# Mutational analysis of a minibinder designed against a DUF7673 protein

The target was a DUF7673 domain-containing protein from Betaproteobacteria.

Target sequence: MSTTLPMQPRNVKIAVDVPVEKQEQFHRLWMQILSDEEAPINQQIRAEDAKREDVMAKGKAALFRLYGIAQGDTGQCRVIARFLAGLYNGTRFPFDLTDLRTIDGNLFEDCMSTLRMDARHCVQEVHNYFDDGGRRWENMIRDWKLETASKT

Starting binder sequence: GEVDPEELKREASGLDLDIITDVKVSEKSDDDYLLTIRFKVGKHESSITIQFPKRGISVSEVVSLARILLIIAKKVLSSN

All structures and outcomes described here were predicted by computation, and none was measured.

1. The first trial gave the binder glutamine in place of Glu7, methionine in place of Arg10 and threonine in place of Ile68. Glu7 had no steady contact, Arg10 packed on and hydrogen-bonded to the target's Val123, and Ile68, in the second helix, lay against the target's Trp30, Ile33 and Ile45. The predicted interface was about as good as that of the starting design, which remained the reference. Gln7 took over the bond to the Val123 backbone, Met10 met the target's Cys122 and Gln124, and the smaller Thr68 lost Ile45. Gains and losses may have cancelled.

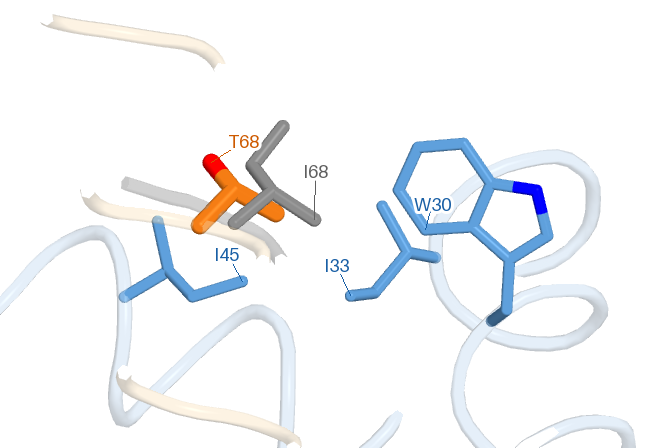
Threonine in place of Ile68 near the target's Trp30, Ile33 and Ile45, with the old side chain gray, the new one orange and target residues blue. These views use one predicted model apiece and draw its polar contacts as dashes; the text follows the consensus of the predictions, so the two can differ.

2. This trial put glutamate in place of Gln51, aspartate in place of Gly56 and valine in place of Lys75. Gln51, in the third strand, paired with the target's Lys13, Gly56 bonded to the target's Arg10, and Lys75 grazed its Leu29, Ile41 and Gln44. The mutations were predicted to be inconsequential. Val75 settled against Leu29, and both other contacts survived, probably because their hydrogen bonds used the binder's backbone.

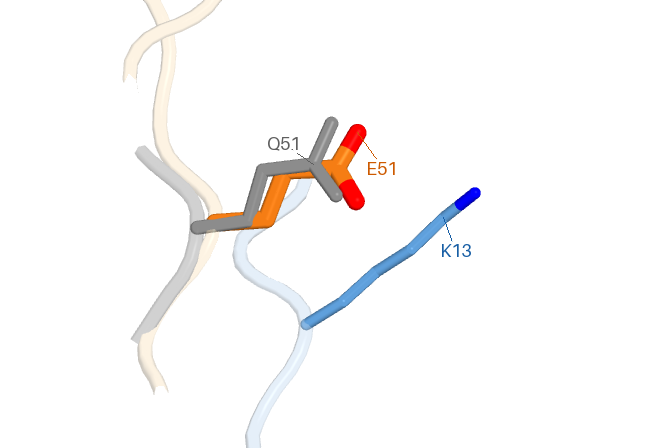
Glutamate in place of Gln51, with the target's Lys13.

3. The binder received glutamine in place of Glu11, alanine in place of Gly14 and threonine in place of Ser58. In the first helix, Glu11 rested on the target's Val123 and Gly14 skimmed its Arg120, while Ser58 had no steady contact. These mutations produced tighter predicted binding, and the variant became the reference. Gln11 kept Val123, Ala14 reached the target's His121, and the binder's Arg67 now leaned on the target's Arg52. Alanine adds a methyl group and favors a helix more than glycine does, which may have helped, although no mutation was tested alone.

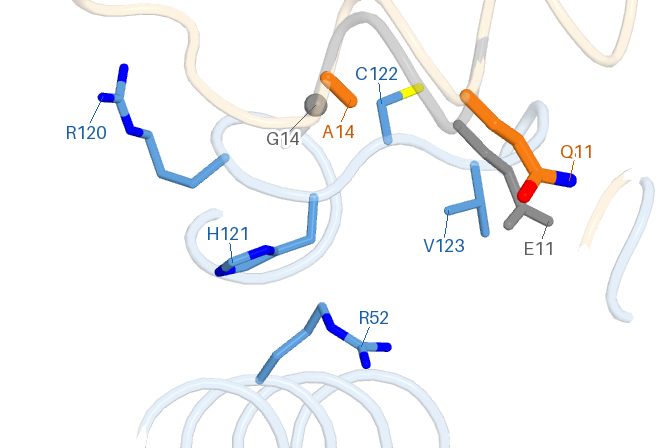
Alanine in place of Gly14 and glutamine in place of Glu11, with the target's Arg120, His121, Cys122 and Val123.

4. This trial placed valine at both Thr49 and Lys75, and glutamate in place of Ser79. Thr49 paired with the backbone of the target's Ala15, Lys75 lay loosely near its Leu29, and Ser79 hydrogen-bonded to its Lys22 and Gln25. The computed outcome was no appreciable change from the reference. Val49 preserved the strand pairing, as suits a residue common in sheets, and Val75 rested on Leu29. Glu79 held Gln25 but bonded to Lys22 only through its backbone, so the added charge apparently found little use.

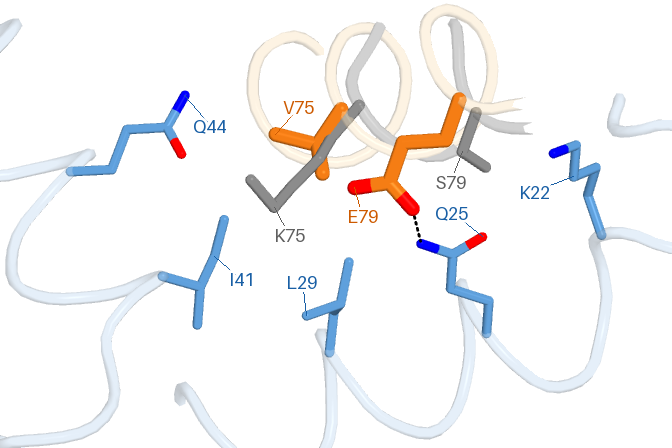
Valine in place of Lys75 and glutamate in place of Ser79, with the target's Lys22, Gln25 and Leu29.

5. Tryptophan was introduced in place of Ile48, and valine in place of both Leu69 and Ile71. Ile48 had contacted the target's Val16, Leu69 its Ile14, Val16 and Trp30, and Ile71 its Ile45 and Glu48. Much predicted affinity was lost, and the reference stood. Val71 no longer reached Glu48, but the other two positions kept their partners, so the contacts alone did not explain so large a loss. A bulky ring beside two shortened side chains may have spoiled the hydrophobic fit.

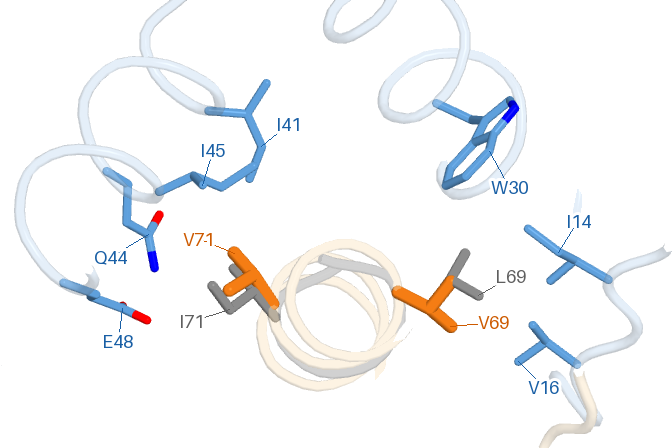
Valine in place of Leu69 and Ile71, with the target's Ile14, Val16, Trp30, Ile45 and Glu48.

6. The mutations were phenylalanine in place of Leu17 and methionine in place of both Ile48 and Lys75. Leu17, in a loop, lay on the target's Arg120, Ile48 on its Val16, and Lys75 only brushed the area around its Leu29. Versus the reference, the variant was predicted to bind worse. Yet Phe17 added the target's Ala119, Met48 kept Val16, and Met75 engaged Leu29 and Ile41. The contacts offered no explanation, although a flexible methionine may suit the strand less well than a branched isoleucine.

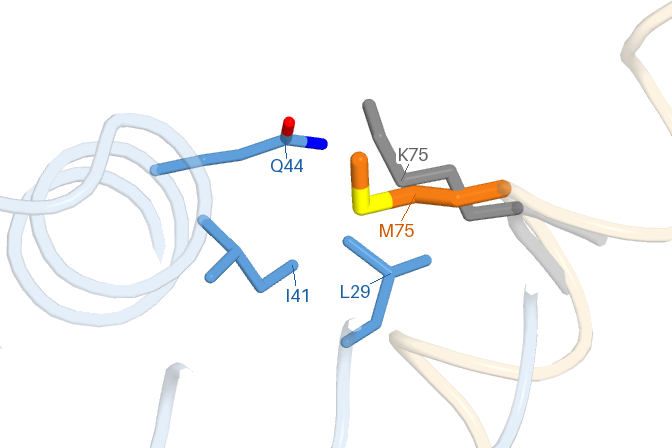
Methionine in place of Lys75, with the target's Leu29, Ile41 and Gln44.

7. This trial put arginine in place of Leu17, tyrosine in place of Ile48 and valine in place of Arg67. The original residues touched the target's Arg120, Val16 and Arg52, respectively. The predicted interface was worse than that of the reference. Arg17 bonded to the backbone of the target's Ala119 but brought a positive charge close to Arg120, and Val67 largely withdrew from Arg52. Tyr48 kept Val16, while the binder's Leu69 lost it. Every replacement of Ile48 had now accompanied a loss, suggesting a need for its shape, though other mutations were always present.

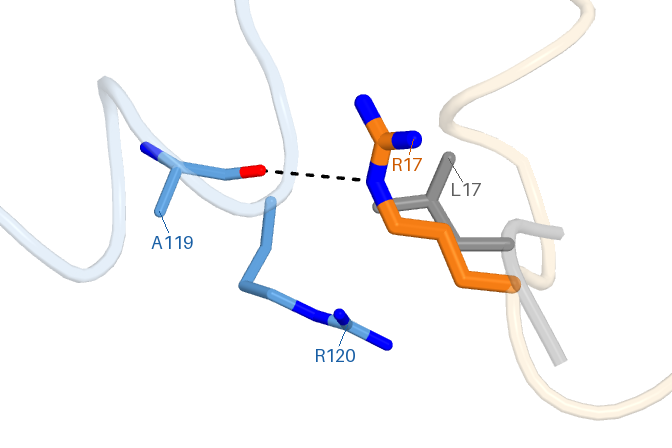
Arginine in place of Leu17, with the target's Ala119 and Arg120.

8. The first helix received glutamine in place of Glu7, methionine in place of Arg10 and isoleucine in place of Leu15. In the reference, Arg10 only skimmed the target's Cys122, Val123 and Gln124, and the other two had no steady contact. The mutations were predicted to be beneficial, and the variant became the reference. Met10 rested on Cys122, a suitably nonpolar partner, and the binder's Gln11 gained a hydrogen bond to the Val123 backbone. Gln7 only grazed Val123, and Ile15 had no steady partner. The first two mutations had brought no gain in trial 1, so Ile15, the retention of Ile68 or the changes from trial 3 may have mattered.

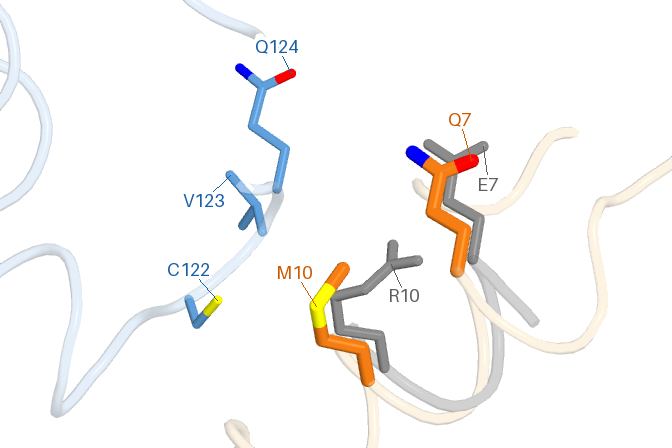
Methionine in place of Arg10 and glutamine in place of Glu7, with the target's Cys122, Val123 and Gln124.

9. This trial put tyrosine in place of His44, threonine in place of Ile68 and serine in place of Ala73. His44 grazed the target's Pro19, Ile68 lay on its Ile45, and Ala73 sat lightly by its Val16 and Phe26. The mutations produced weaker predicted binding. Tyr44 gained the target's Pro19, Glu21 and Lys22, and the binder's Asp16 formed a salt bridge with the target's Arg120. However, Thr68 made only slight contact, and the binder's Leu17, Leu65 and Lys75 came away from the target's Arg120, Trp30 and Leu29, respectively. The new contacts may have come at the expense of packing elsewhere.

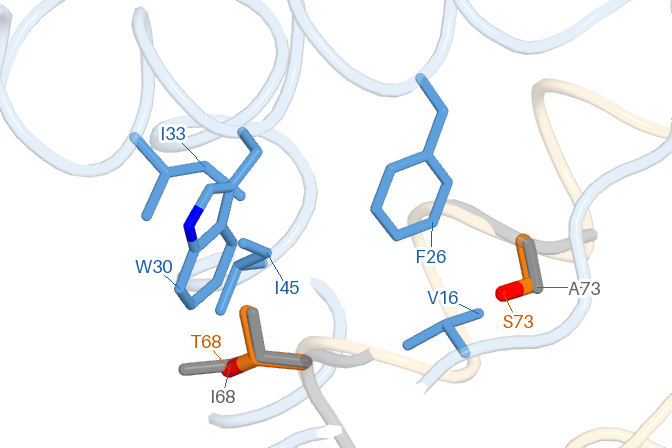
Threonine in place of Ile68 and serine in place of Ala73, with the target's Val16, Phe26, Trp30, Ile33 and Ile45.

10. The binder received glutamate in place of Met10, serine in place of Gln11 and valine in place of Leu17. These residues had engaged the target's Cys122, Val123 and Arg120, respectively. The computed outcome was a loss against the reference. Val17 kept Arg120, but Glu10 and Ser11 hardly reached the target, and the bond to the Val123 backbone disappeared. Glutamate was probably too polar, and serine too short, to maintain the hold on this loop.

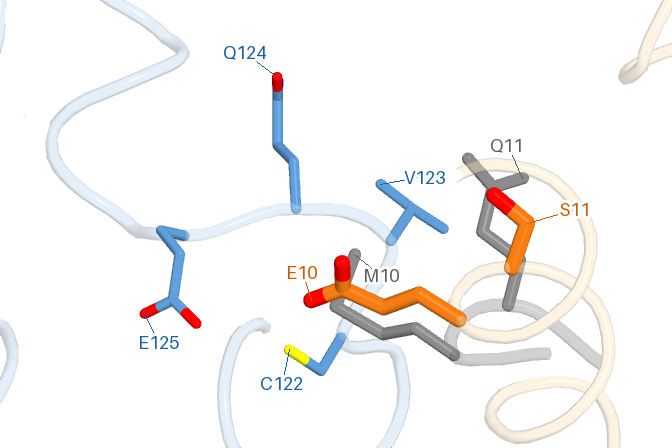
Glutamate in place of Met10 and serine in place of Gln11, with the target's Cys122, Val123, Gln124 and Glu125.

11. The mutations were valine in place of Ile19, aspartate in place of Glu27 and serine in place of Ala73. Only Ala73 touched the target, lightly, at Val16 and Phe26. Predicted affinity was neither gained nor lost. Ser73 made the same faint contacts and the other two made no steady ones, consistent with conservative changes at or beyond the edge of the interface.

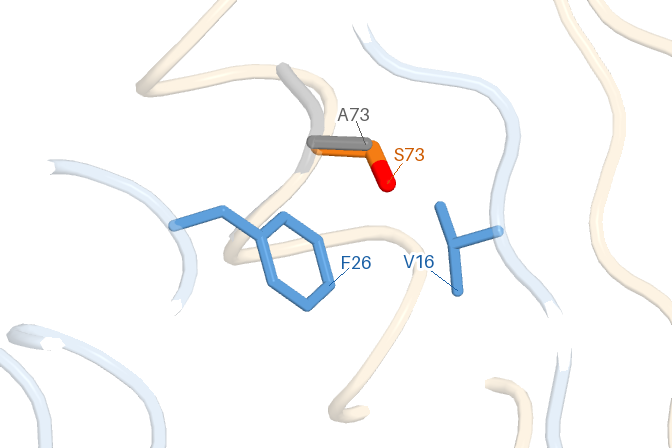
Serine in place of Ala73, with the target's Val16 and Phe26.

12. This trial put valine in place of Ile19, arginine in place of Thr21 and aspartate in place of Glu27, at loop and first-strand positions without steady target contacts. The variant was predicted to bind about as well as the reference. The new residues also stayed clear of the target, which presumably explained why even an added charge made little difference.

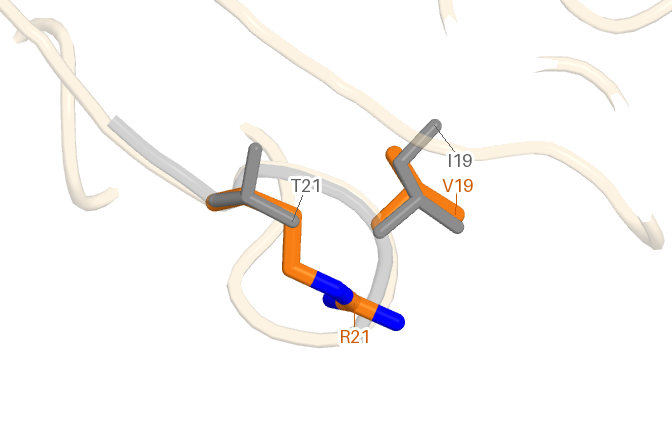
Valine in place of Ile19 and arginine in place of Thr21, with no target residue close enough to be drawn.

13. Valine in place of Ile19 was combined with threonine in place of Ile68 and serine in place of Ala73. Ile19 lay away from the target, Ile68 met its Ile45, and Ala73 brushed its Val16 and Phe26. The predicted interface roughly matched that of the reference. Thr68 contacted the target's Ile33 instead, and Ser73 behaved like alanine. Since both had appeared in trial 9, Tyr44 became the likeliest source of that loss, alone or in combination with them.

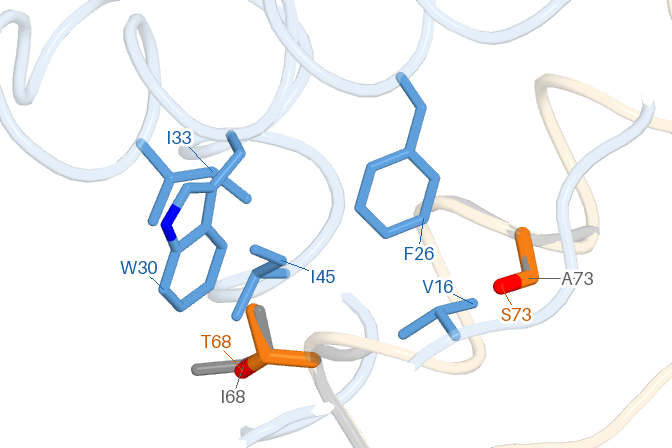
Threonine in place of Ile68 and serine in place of Ala73, with the target's Val16, Phe26, Ile33 and Ile45.

14. The binder received aspartate in place of Glu27, proline in place of Glu45 and threonine in place of Ile68. Only Ile68 had a steady partner, the target's Ile45. The mutations were predicted to have little effect. Asp27 and Pro45 made no steady contact, and Thr68 again met the target's Ile33. Its methyl group may have preserved enough nonpolar packing.

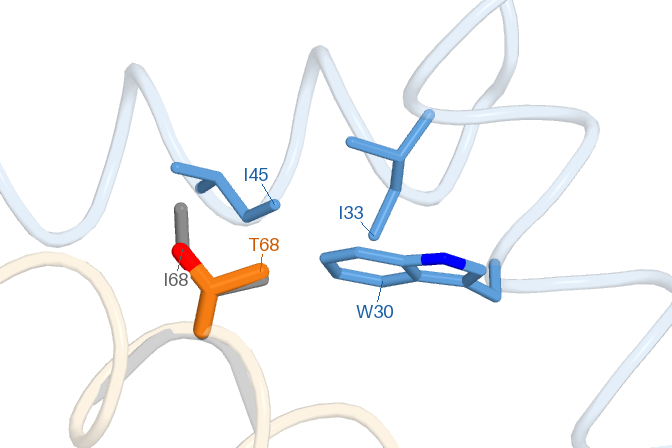
Threonine in place of Ile68, with the target's Trp30, Ile33 and Ile45.

15. This trial put asparagine in place of Ser47, glutamate in place of Gln51 and glutamine in place of Ser79. Ser47 bonded to the target's Asp17 through both backbone and side chain, Gln51 paired with its Lys13, and Ser79 bonded to its Lys22 and Gln25. The mutations left predicted binding essentially unaltered. Asn47 and Gln79 lost the side-chain bonds to Asp17 and Lys22, respectively, but the backbone bonds persisted at all three positions and probably mattered more.

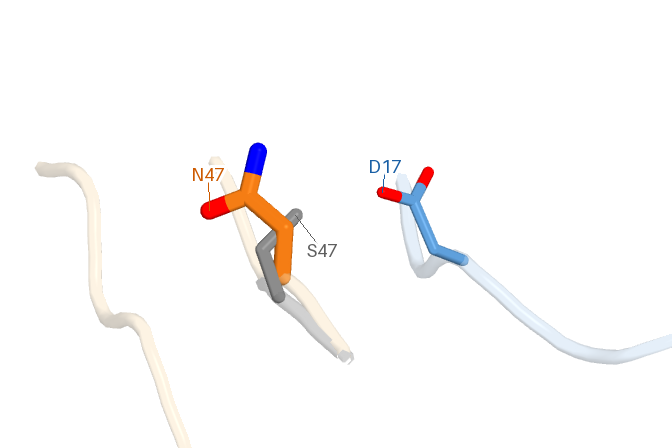
Asparagine in place of Ser47, with the target's Asp17.

16. The second helix received glutamine in place of Glu61, lysine in place of Leu69 and arginine in place of Lys75. Glu61 formed a salt bridge with the target's Arg10, Leu69 sat among its Ile14, Val16 and Trp30, and Lys75 lay on its Leu29. The computed outcome was a loss against the reference. Arg75 gained a hydrogen bond to the target's Gln44, but the salt bridge vanished, as did the hold of the binder's Gly56 on that arginine and of its Leu65 on Trp30. Lys69 kept leucine's partners and added the target's Phe26, yet a charge among such nonpolar residues was probably costly.

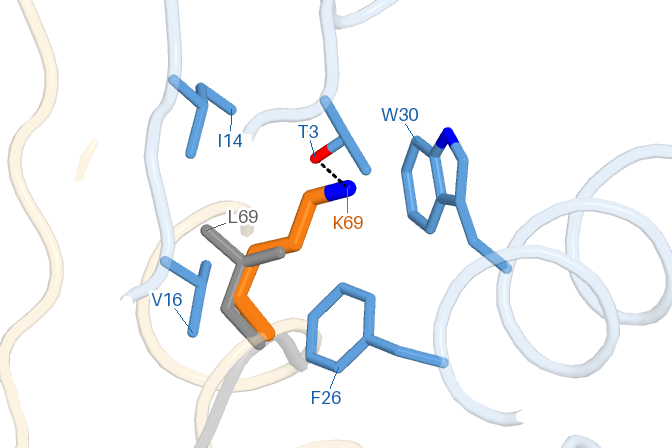
Lysine in place of Leu69, with the target's Ile14, Val16, Phe26 and Trp30.

The best design overall came from trial 8. It carried Gln11, Ala14 and Thr58 from trial 3, together with Gln7, Met10 and Ile15, and was predicted to bind better than the starting design, with a confidently modelled interface.

Final binder sequence: GEVDPEQLKMQASAIDLDIITDVKVSEKSDDDYLLTIRFKVGKHESSITIQFPKRGITVSEVVSLARILLIIAKKVLSSN

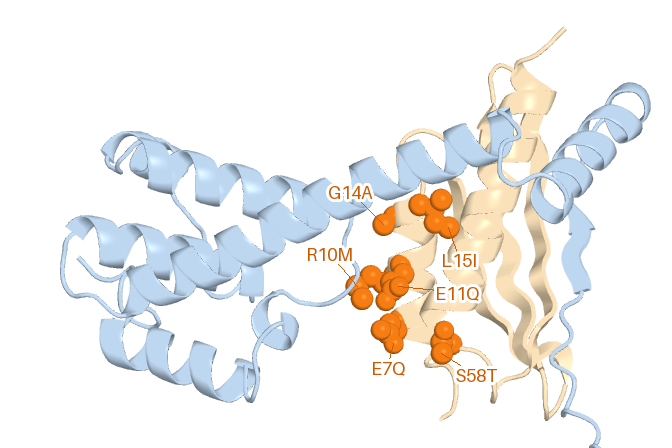
The final complex, with the target pale blue, the binder pale orange and the side chains that differ from the start as orange spheres.

The predictions favored a binder that engaged three regions of this target. The first was the strand running from the target's Lys13 to Asp17, which paired with the backbone at binder positions 47, 49 and 51. These accepted other side chains, whereas the binder's Ile48, facing the target's Val16, was best left as isoleucine.

The second was the hydrophobic surface formed by the target's Ile14, Val16, Phe26, Leu29, Trp30, Ile33 and Ile45. It was covered by aliphatic side chains on the binder's second helix: Leu65, Leu69, Ile71, Ile72 and Val76. Position 68 tolerated threonine and position 75 valine. Nearby, the favored design retained an acid at binder position 61 for the target's Arg10.

The third ran from the target's Arg120 to Val123, where both predicted improvements added contacts. The favored binder residues were a nonpolar Met10, a Gln11 long enough to reach the target's backbone, a small Ala14, and Leu17 and Asp18 beside Arg120.

Although mutations were always tested in groups, the predictions argued against larger or more flexible residues at binder position 48, shortening positions 69 and 71 together, a charge at 69, tyrosine at 44, replacing Leu17, and glutamate at 10 combined with serine at 11. Additional contacts did not in themselves improve predicted binding.